Biochemist: Our target is a catechol 2,3-dioxygenase-like lactoylglutathione lyase family enzyme from Pseudomonadota, and the design is a 75-residue minibinder.

The target sequence is: MIGYIMVGTNDLTRSLAFYDPILEAMGLEQCWRDDLSASWGKRNDETIPRFFTGYPFDGKAACVGNGGMTAFQLKNAATIDRLYDLAMQNGGSDEGKPGFRPQYGEGFYGAYVRDPDGNKIAFVCFDVRIAG

The starting binder is: GEEREVDLEITVPDDKNPGKLRTLDVTVWYYYSEKQGKALVSIEIHNKGVTEKEANDAEEKAEAYAREEIKKERQ

Structure prediction before any mutation:
Amino acid sequence: MIGYIMVGTNDLTRSLAFYDPILEAMGLEQCWRDDLSASWGKRNDETIPRFFTGYPFDGKAACVGNGGMTAFQLKNAATIDRLYDLAMQNGGSDEGKPGFRPQYGEGFYGAYVRDPDGNKIAFVCFDVRIAG
Amino acid sequence: GEEREVDLEITVPDDKNPGKLRTLDVTVWYYYSEKQGKALVSIEIHNKGVTEKEANDAEEKAEAYAREEIKKERQ
């Protein structure tokens, strides 16, 4: 459905310090990097949408659209907890600690952060169960 | 807690062949979350053509397995 996602940055080095460890921990590969942008996905699987960060095409400062958010779907709660911690360790900020969000449905487990440029990022899993 | 990943063969009633059993290949991830104070479980069934009833039956057995394993680890 979605072909790719891009979020803007005003400091690519700082943005990469945030995204490199997170996207690698998700099992993604860096597919592109130059002085202006980088992308991650699977080099041998074009059905996996790519995620980009970079400087805006028009050369002006990047800004965050209010209400925008990119959610990465993960396999389980342990991965979400680890990615949240990596985000905090690598220049991100808290927008919602890992936990259930019952208002979004049974089994919805999510964590929310801002990247160093203020872009909102979510880590979600839709089928987490409590086993007692 | 540390995440555990286990592959299970789970036997359930075969929804398309009454009176018969079907074996499903299931991966279970389980983890005691210190942040939540709870045992958390995610389940994946690898077989094709699994009915909703068969999936629910397998998921209940997988969850019960994870619950018992976490209980043992925490004793």

Where do they meet?

Structural biologist: Every structure and outcome here is computed rather than measured, reflecting how a model judges the interface. The target's site includes loop residues K75 and N76, a helix bearing A77, A78, D81 and D85, a patch formed by P98, F100 and Y109, and the terminal stretch from D127 to G132. The binder's third strand pairs with that stretch through backbone hydrogen bonds, while its helix lies against target R129 and A131.

Biochemist: What does K35R, in a binder loop, do?

Structural biologist: It is expected to give a stronger binder. The lysine rests against target D81 and forms a salt bridge with D85. Arginine bridges to both aspartates and also touches target P98, probably because its broad guanidinium group can span neighboring carboxylates. This becomes the reference, the best design so far, on which trials build.

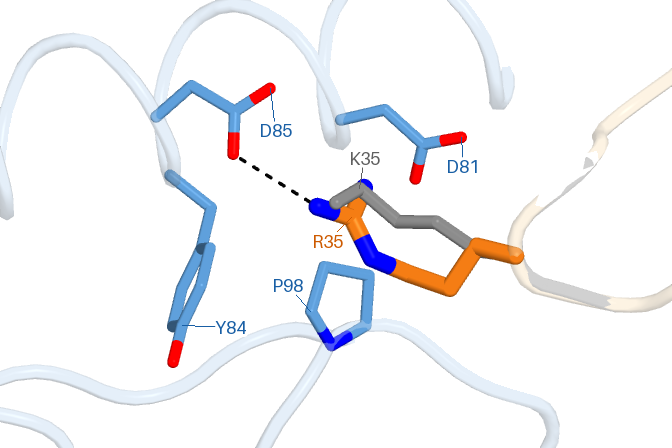
K35R beside target D81, Y84, D85 and P98, with the old side chain gray, the new one orange and target residues blue. The close-ups each come from a single predicted structure, whose polar contacts are dashed; the discussion ignores those that don't recur across predictions.

Biochemist: And A39V/I43E, on the third strand?

Structural biologist: That pair is expected to be a weaker binder and is dropped. V39 keeps alanine's backbone pairing with target A131 and extends it to G132. However, I43 lies against target R129, whereas E43 only grazes R129 and D127. Elsewhere, binder L40 and E63 gain packing, while E3 loses its hydrogen bond to target N76. A carboxylate near D127 may be unfavorable, but the trial cannot separate the substitutions.

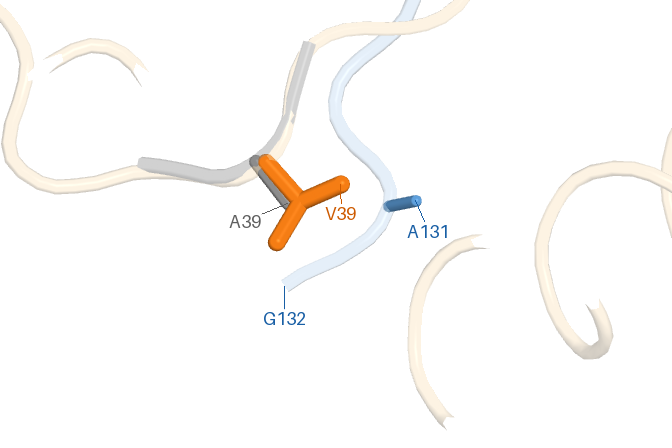
A39V with target A131 and G132.

Biochemist: What about R35K/Q36R in the loop?

Structural biologist: A much weaker binder is expected. In the reference, R35 pairs with the target's aspartates, and Q36 hydrogen-bonds to the backbone of target P98 while leaning on Y109. The variant cannot be placed reliably. Since the starting design accommodates K35, I suspect Q36R, whose longer, charged side chain may not fit where glutamine does.

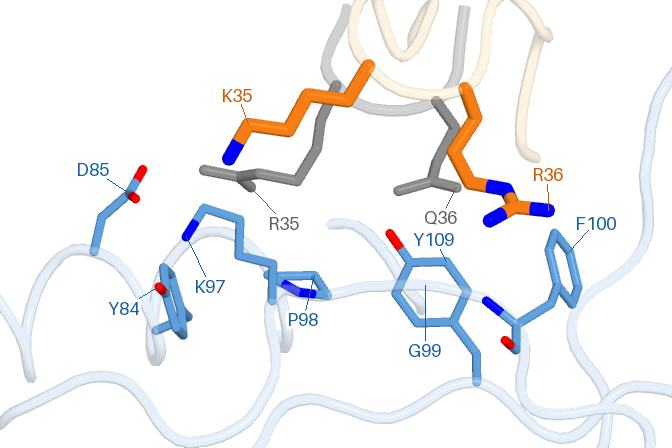
R35K/Q36R with target residues including D85, P98, F100 and Y109.

Biochemist: How does K38T, on the third strand, fare?

Structural biologist: It is expected to be a far weaker binder. K38 lies against target I130, presumably using the hydrocarbon part of its side chain. Short, branched threonine may lack that reach, though the variant has no dependable bound arrangement to inspect.

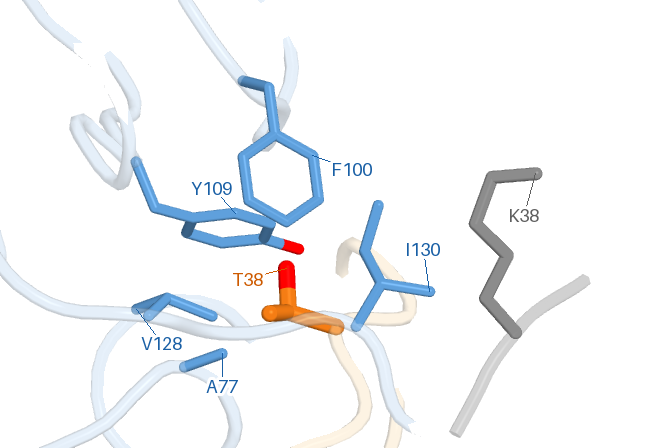
K38T laid onto the earlier design's pose, with target A77, F100, Y109, V128 and I130.

Biochemist: What happens with two loop substitutions, E3Y/R35E?

Structural biologist: The expectation is a much weaker binder. Beforehand, E3 contacts target N76 and A78, and R35 pairs with target D81 and D85. Afterward, the binder's placement is uncertain. Glutamate at 35 would face two like charges, so repulsion is plausible, but tyrosine could contribute too.

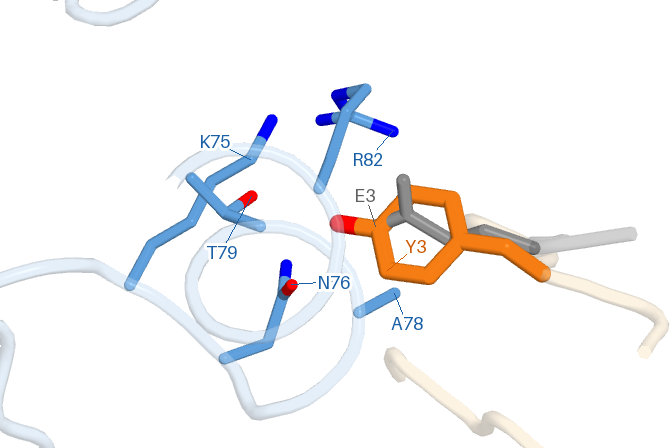
E3Y laid onto the earlier design's pose, with target K75, N76, A78, T79 and R82.

Biochemist: And E3Y alone?

Structural biologist: It is expected to be a weaker binder, so E3 stays. Tyrosine keeps the hydrogen bond to target N76 and the contact with A78, and adds packing against N76, so the contacts don't explain the loss. The smaller setback suggests that R35E adds considerable harm in the pair.

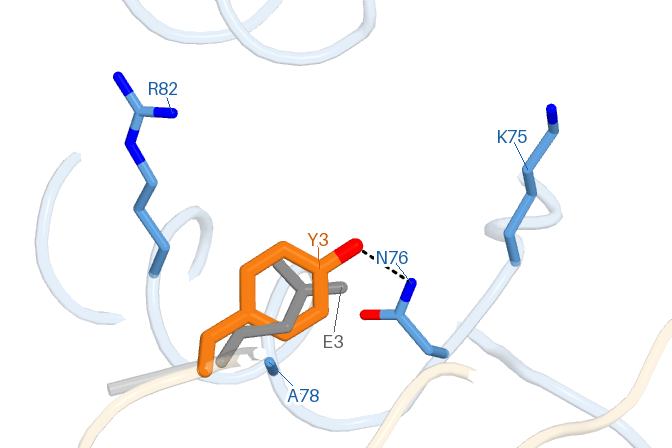
E3Y with target K75, N76, A78 and R82.

Biochemist: What comes of R35T/Q36M?

Structural biologist: That design is expected to be a far weaker binder. T35 makes no lasting target contact, giving up arginine's salt bridges. M36 settles against target F100 in place of glutamine's contacts with P98 and Y109. The new hydrophobic contact apparently cannot replace the loop's polar interactions, though each substitution's share is unknown.

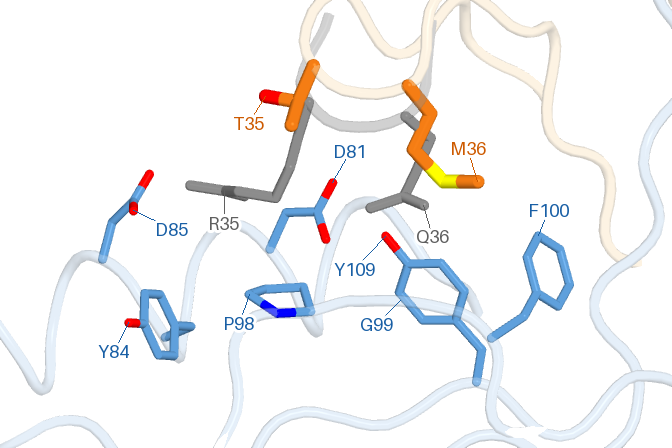
R35T/Q36M with target residues including D81, D85, P98, F100 and Y109.

Biochemist: How about E3L/Y31H, in a loop and the second strand?

Structural biologist: Together they are expected to make a stronger binder, and both join R35 in the reference. L3 sits against target N76 and A78 without glutamate's hydrogen bond. H31 retains tyrosine's packing against target A77 and A78 but loses its hydrogen bond to D81. Binder E44 gains a salt bridge with target K75, and binder L40 shifts from target A77 and Y109 toward I130. Moderately sized side chains may suit the small, nonpolar alanines, but neither substitution can take the credit alone.

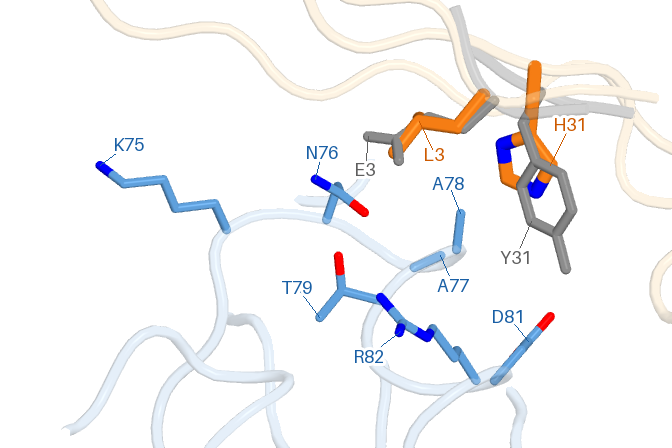
E3L/Y31H with target residues including K75, N76, A77, A78 and D81.

Biochemist: What does E63V do in the binder's helix?

Structural biologist: A stronger binder is expected, and V63 is carried forward. Glutamate forms a salt bridge with target R129 and touches A131, whereas valine nestles against both. Binder E59 also pairs with R129, so a nonpolar surface along the arginine's stem may be worth more than another charge.

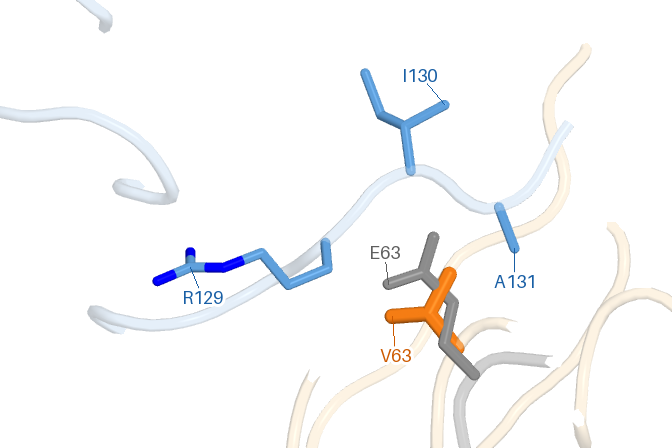
E63V with target R129, I130 and A131.

Biochemist: And A39L, on the third strand?

Structural biologist: Predicted binding is about the same, so alanine stays. In this reference A39 already pairs with and touches target A131 and G132, as leucine does. Those hydrogen bonds use the backbone, which may explain why extra bulk adds little. The variant also has binder E59 near the like-charged target D127.

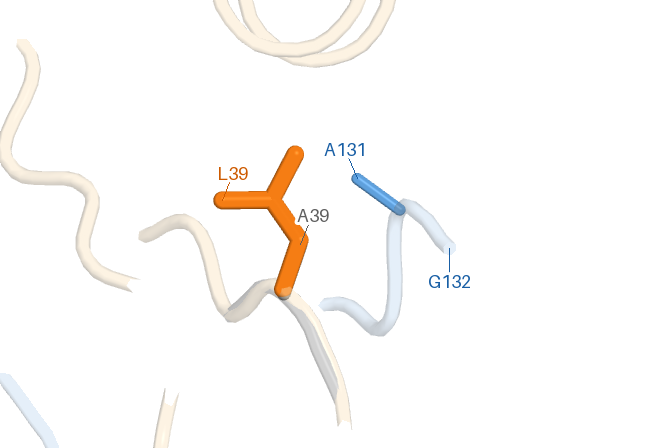
A39L with target A131 and G132.

Biochemist: What about Y32Q, on the second strand?

Structural biologist: It is expected to be a comparable binder and is not kept. Tyrosine only brushes target G132, and glutamine makes no persistent contact, so there seems little to lose. Binder E59 again approaches target D127.

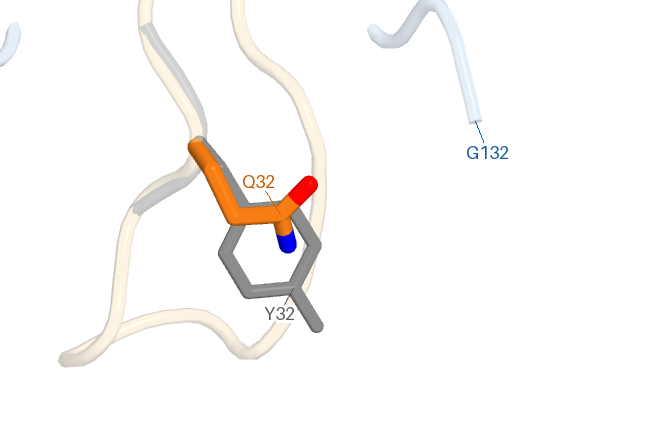
Y32Q with target G132.

Biochemist: And L40F, on the third strand?

Structural biologist: That is expected to be a much weaker binder, so leucine stays. L40 fits among the hydrophobic target residues F100, V128 and I130. Phenylalanine touches these and also reaches target A77 and Y109, so lost contacts don't account for the result. Its larger, rigid ring may crowd the pocket or strain the neighboring strand pairing.

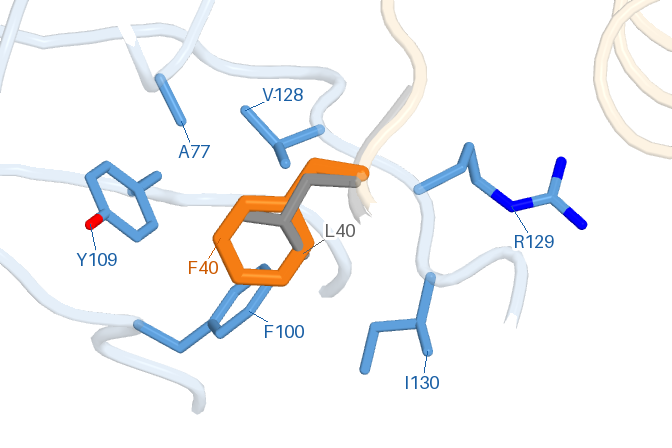
L40F with target A77, F100, Y109, V128, R129 and I130.

Biochemist: How does the charge reversal K71E, in the helix, turn out?

Structural biologist: Expected binding is essentially unchanged, and K71 remains. Neither side chain steadily engages the target, so the charge probably lies too far away to matter.

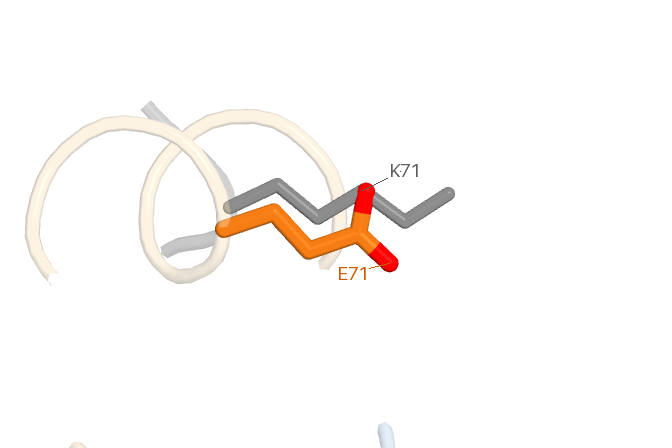
K71E, with no target residue close enough to draw.

Biochemist: What does I43S do on the third strand?

Structural biologist: A similar binder is expected, and the reference keeps I43. In this reference isoleucine only skims target D127, and serine does likewise. The position seems to sit at the edge of the interface, where hydrophobic bulk contributes little.

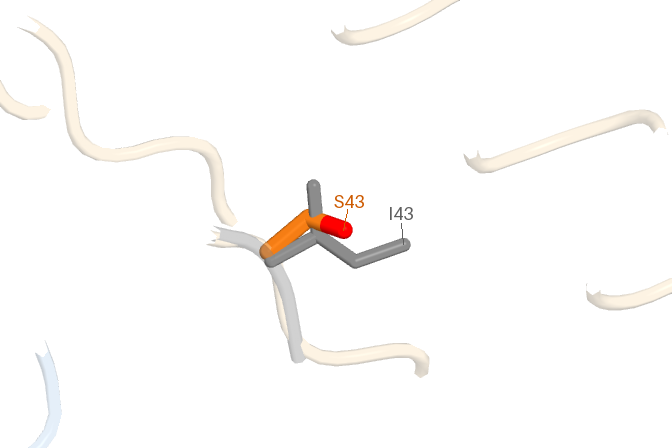
I43S, with no target residue near enough to show.

Biochemist: How does the loop substitution L3F fare?

Structural biologist: It is expected to give a weaker binder, so L3 is retained. Both side chains rest on target N76 and A78, leaving the contacts without an explanation. Tyrosine also loses ground here, which suggests that a bulky aromatic ring is a poor match for this surface.

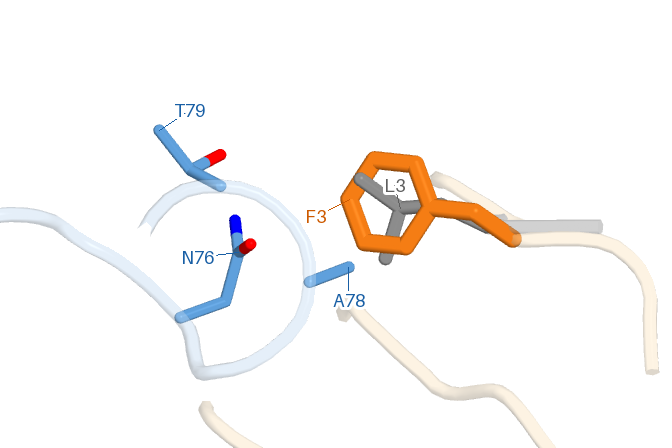
L3F with target N76, A78 and T79.

Biochemist: And A39L/K48P, in the third strand and a loop?

Structural biologist: The pair is expected to make about as strong a binder, and neither substitution is kept. L39 again preserves alanine's backbone pairing and packing with target A131 and G132, and binder E59 comes near target D127. Neither lysine nor proline at 48 stays in touch with the target, and the loop apparently tolerates proline's restricted backbone.

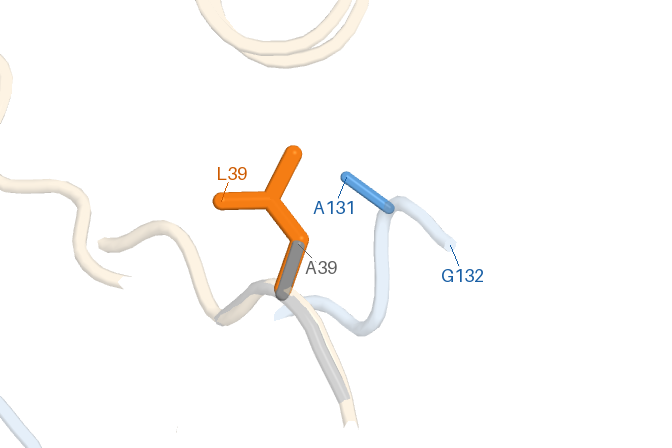
A39L with target A131 and G132.

Biochemist: Which design comes out best overall?

Structural biologist: The one carrying E3L/Y31H/K35R/E63V. It is expected to be a far stronger binder than the starting design, and its interface is predicted with confidence.

Its sequence is: GELREVDLEITVPDDKNPGKLRTLDVTVWYHYSERQGKALVSIEIHNKGVTEKEANDAEEKAVAYAREEIKKERQ

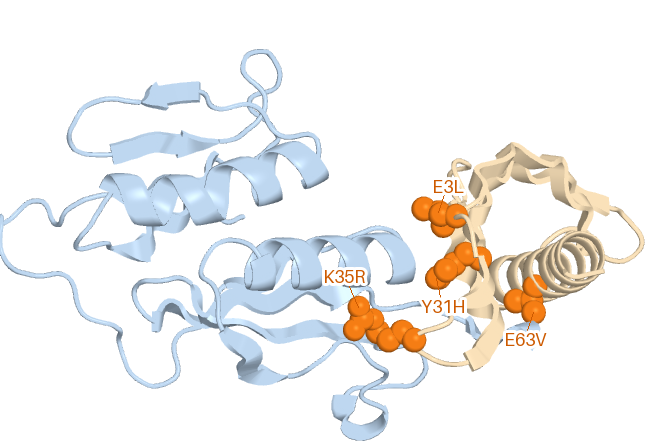
The whole final complex, with the target pale blue, the binder pale orange and the E3L/Y31H/K35R/E63V side chains as orange spheres.

Biochemist: So what does this target want from a binder?

Structural biologist: The predictions favor a strand that pairs with the target's terminal stretch through the backbones of binder A39 and V41. Along it, they favor leucine at 40 among target F100, V128 and I130, and lysine's long side chain at 38 against I130. In the preceding loop, they prefer arginine at 35 for target D81 and D85, and glutamine at 36 for target P98 and Y109. Leucine at 3 and histidine at 31 do well as a pair around target A78, while valine at 63 covers target R129 and A131 beside the salt bridge from binder E59.

They disfavor aromatic rings at binder positions 3 and 40, threonine at 38 and, judging from paired substitutions, an acid at 35 or the replacement of Q36. Binder positions 32, 48 and 71 tolerate the substitutions tried, as do 39 with leucine and 43 with serine, although A39V/I43E is best avoided. A side chain's fit appears to matter more than how many target residues it touches.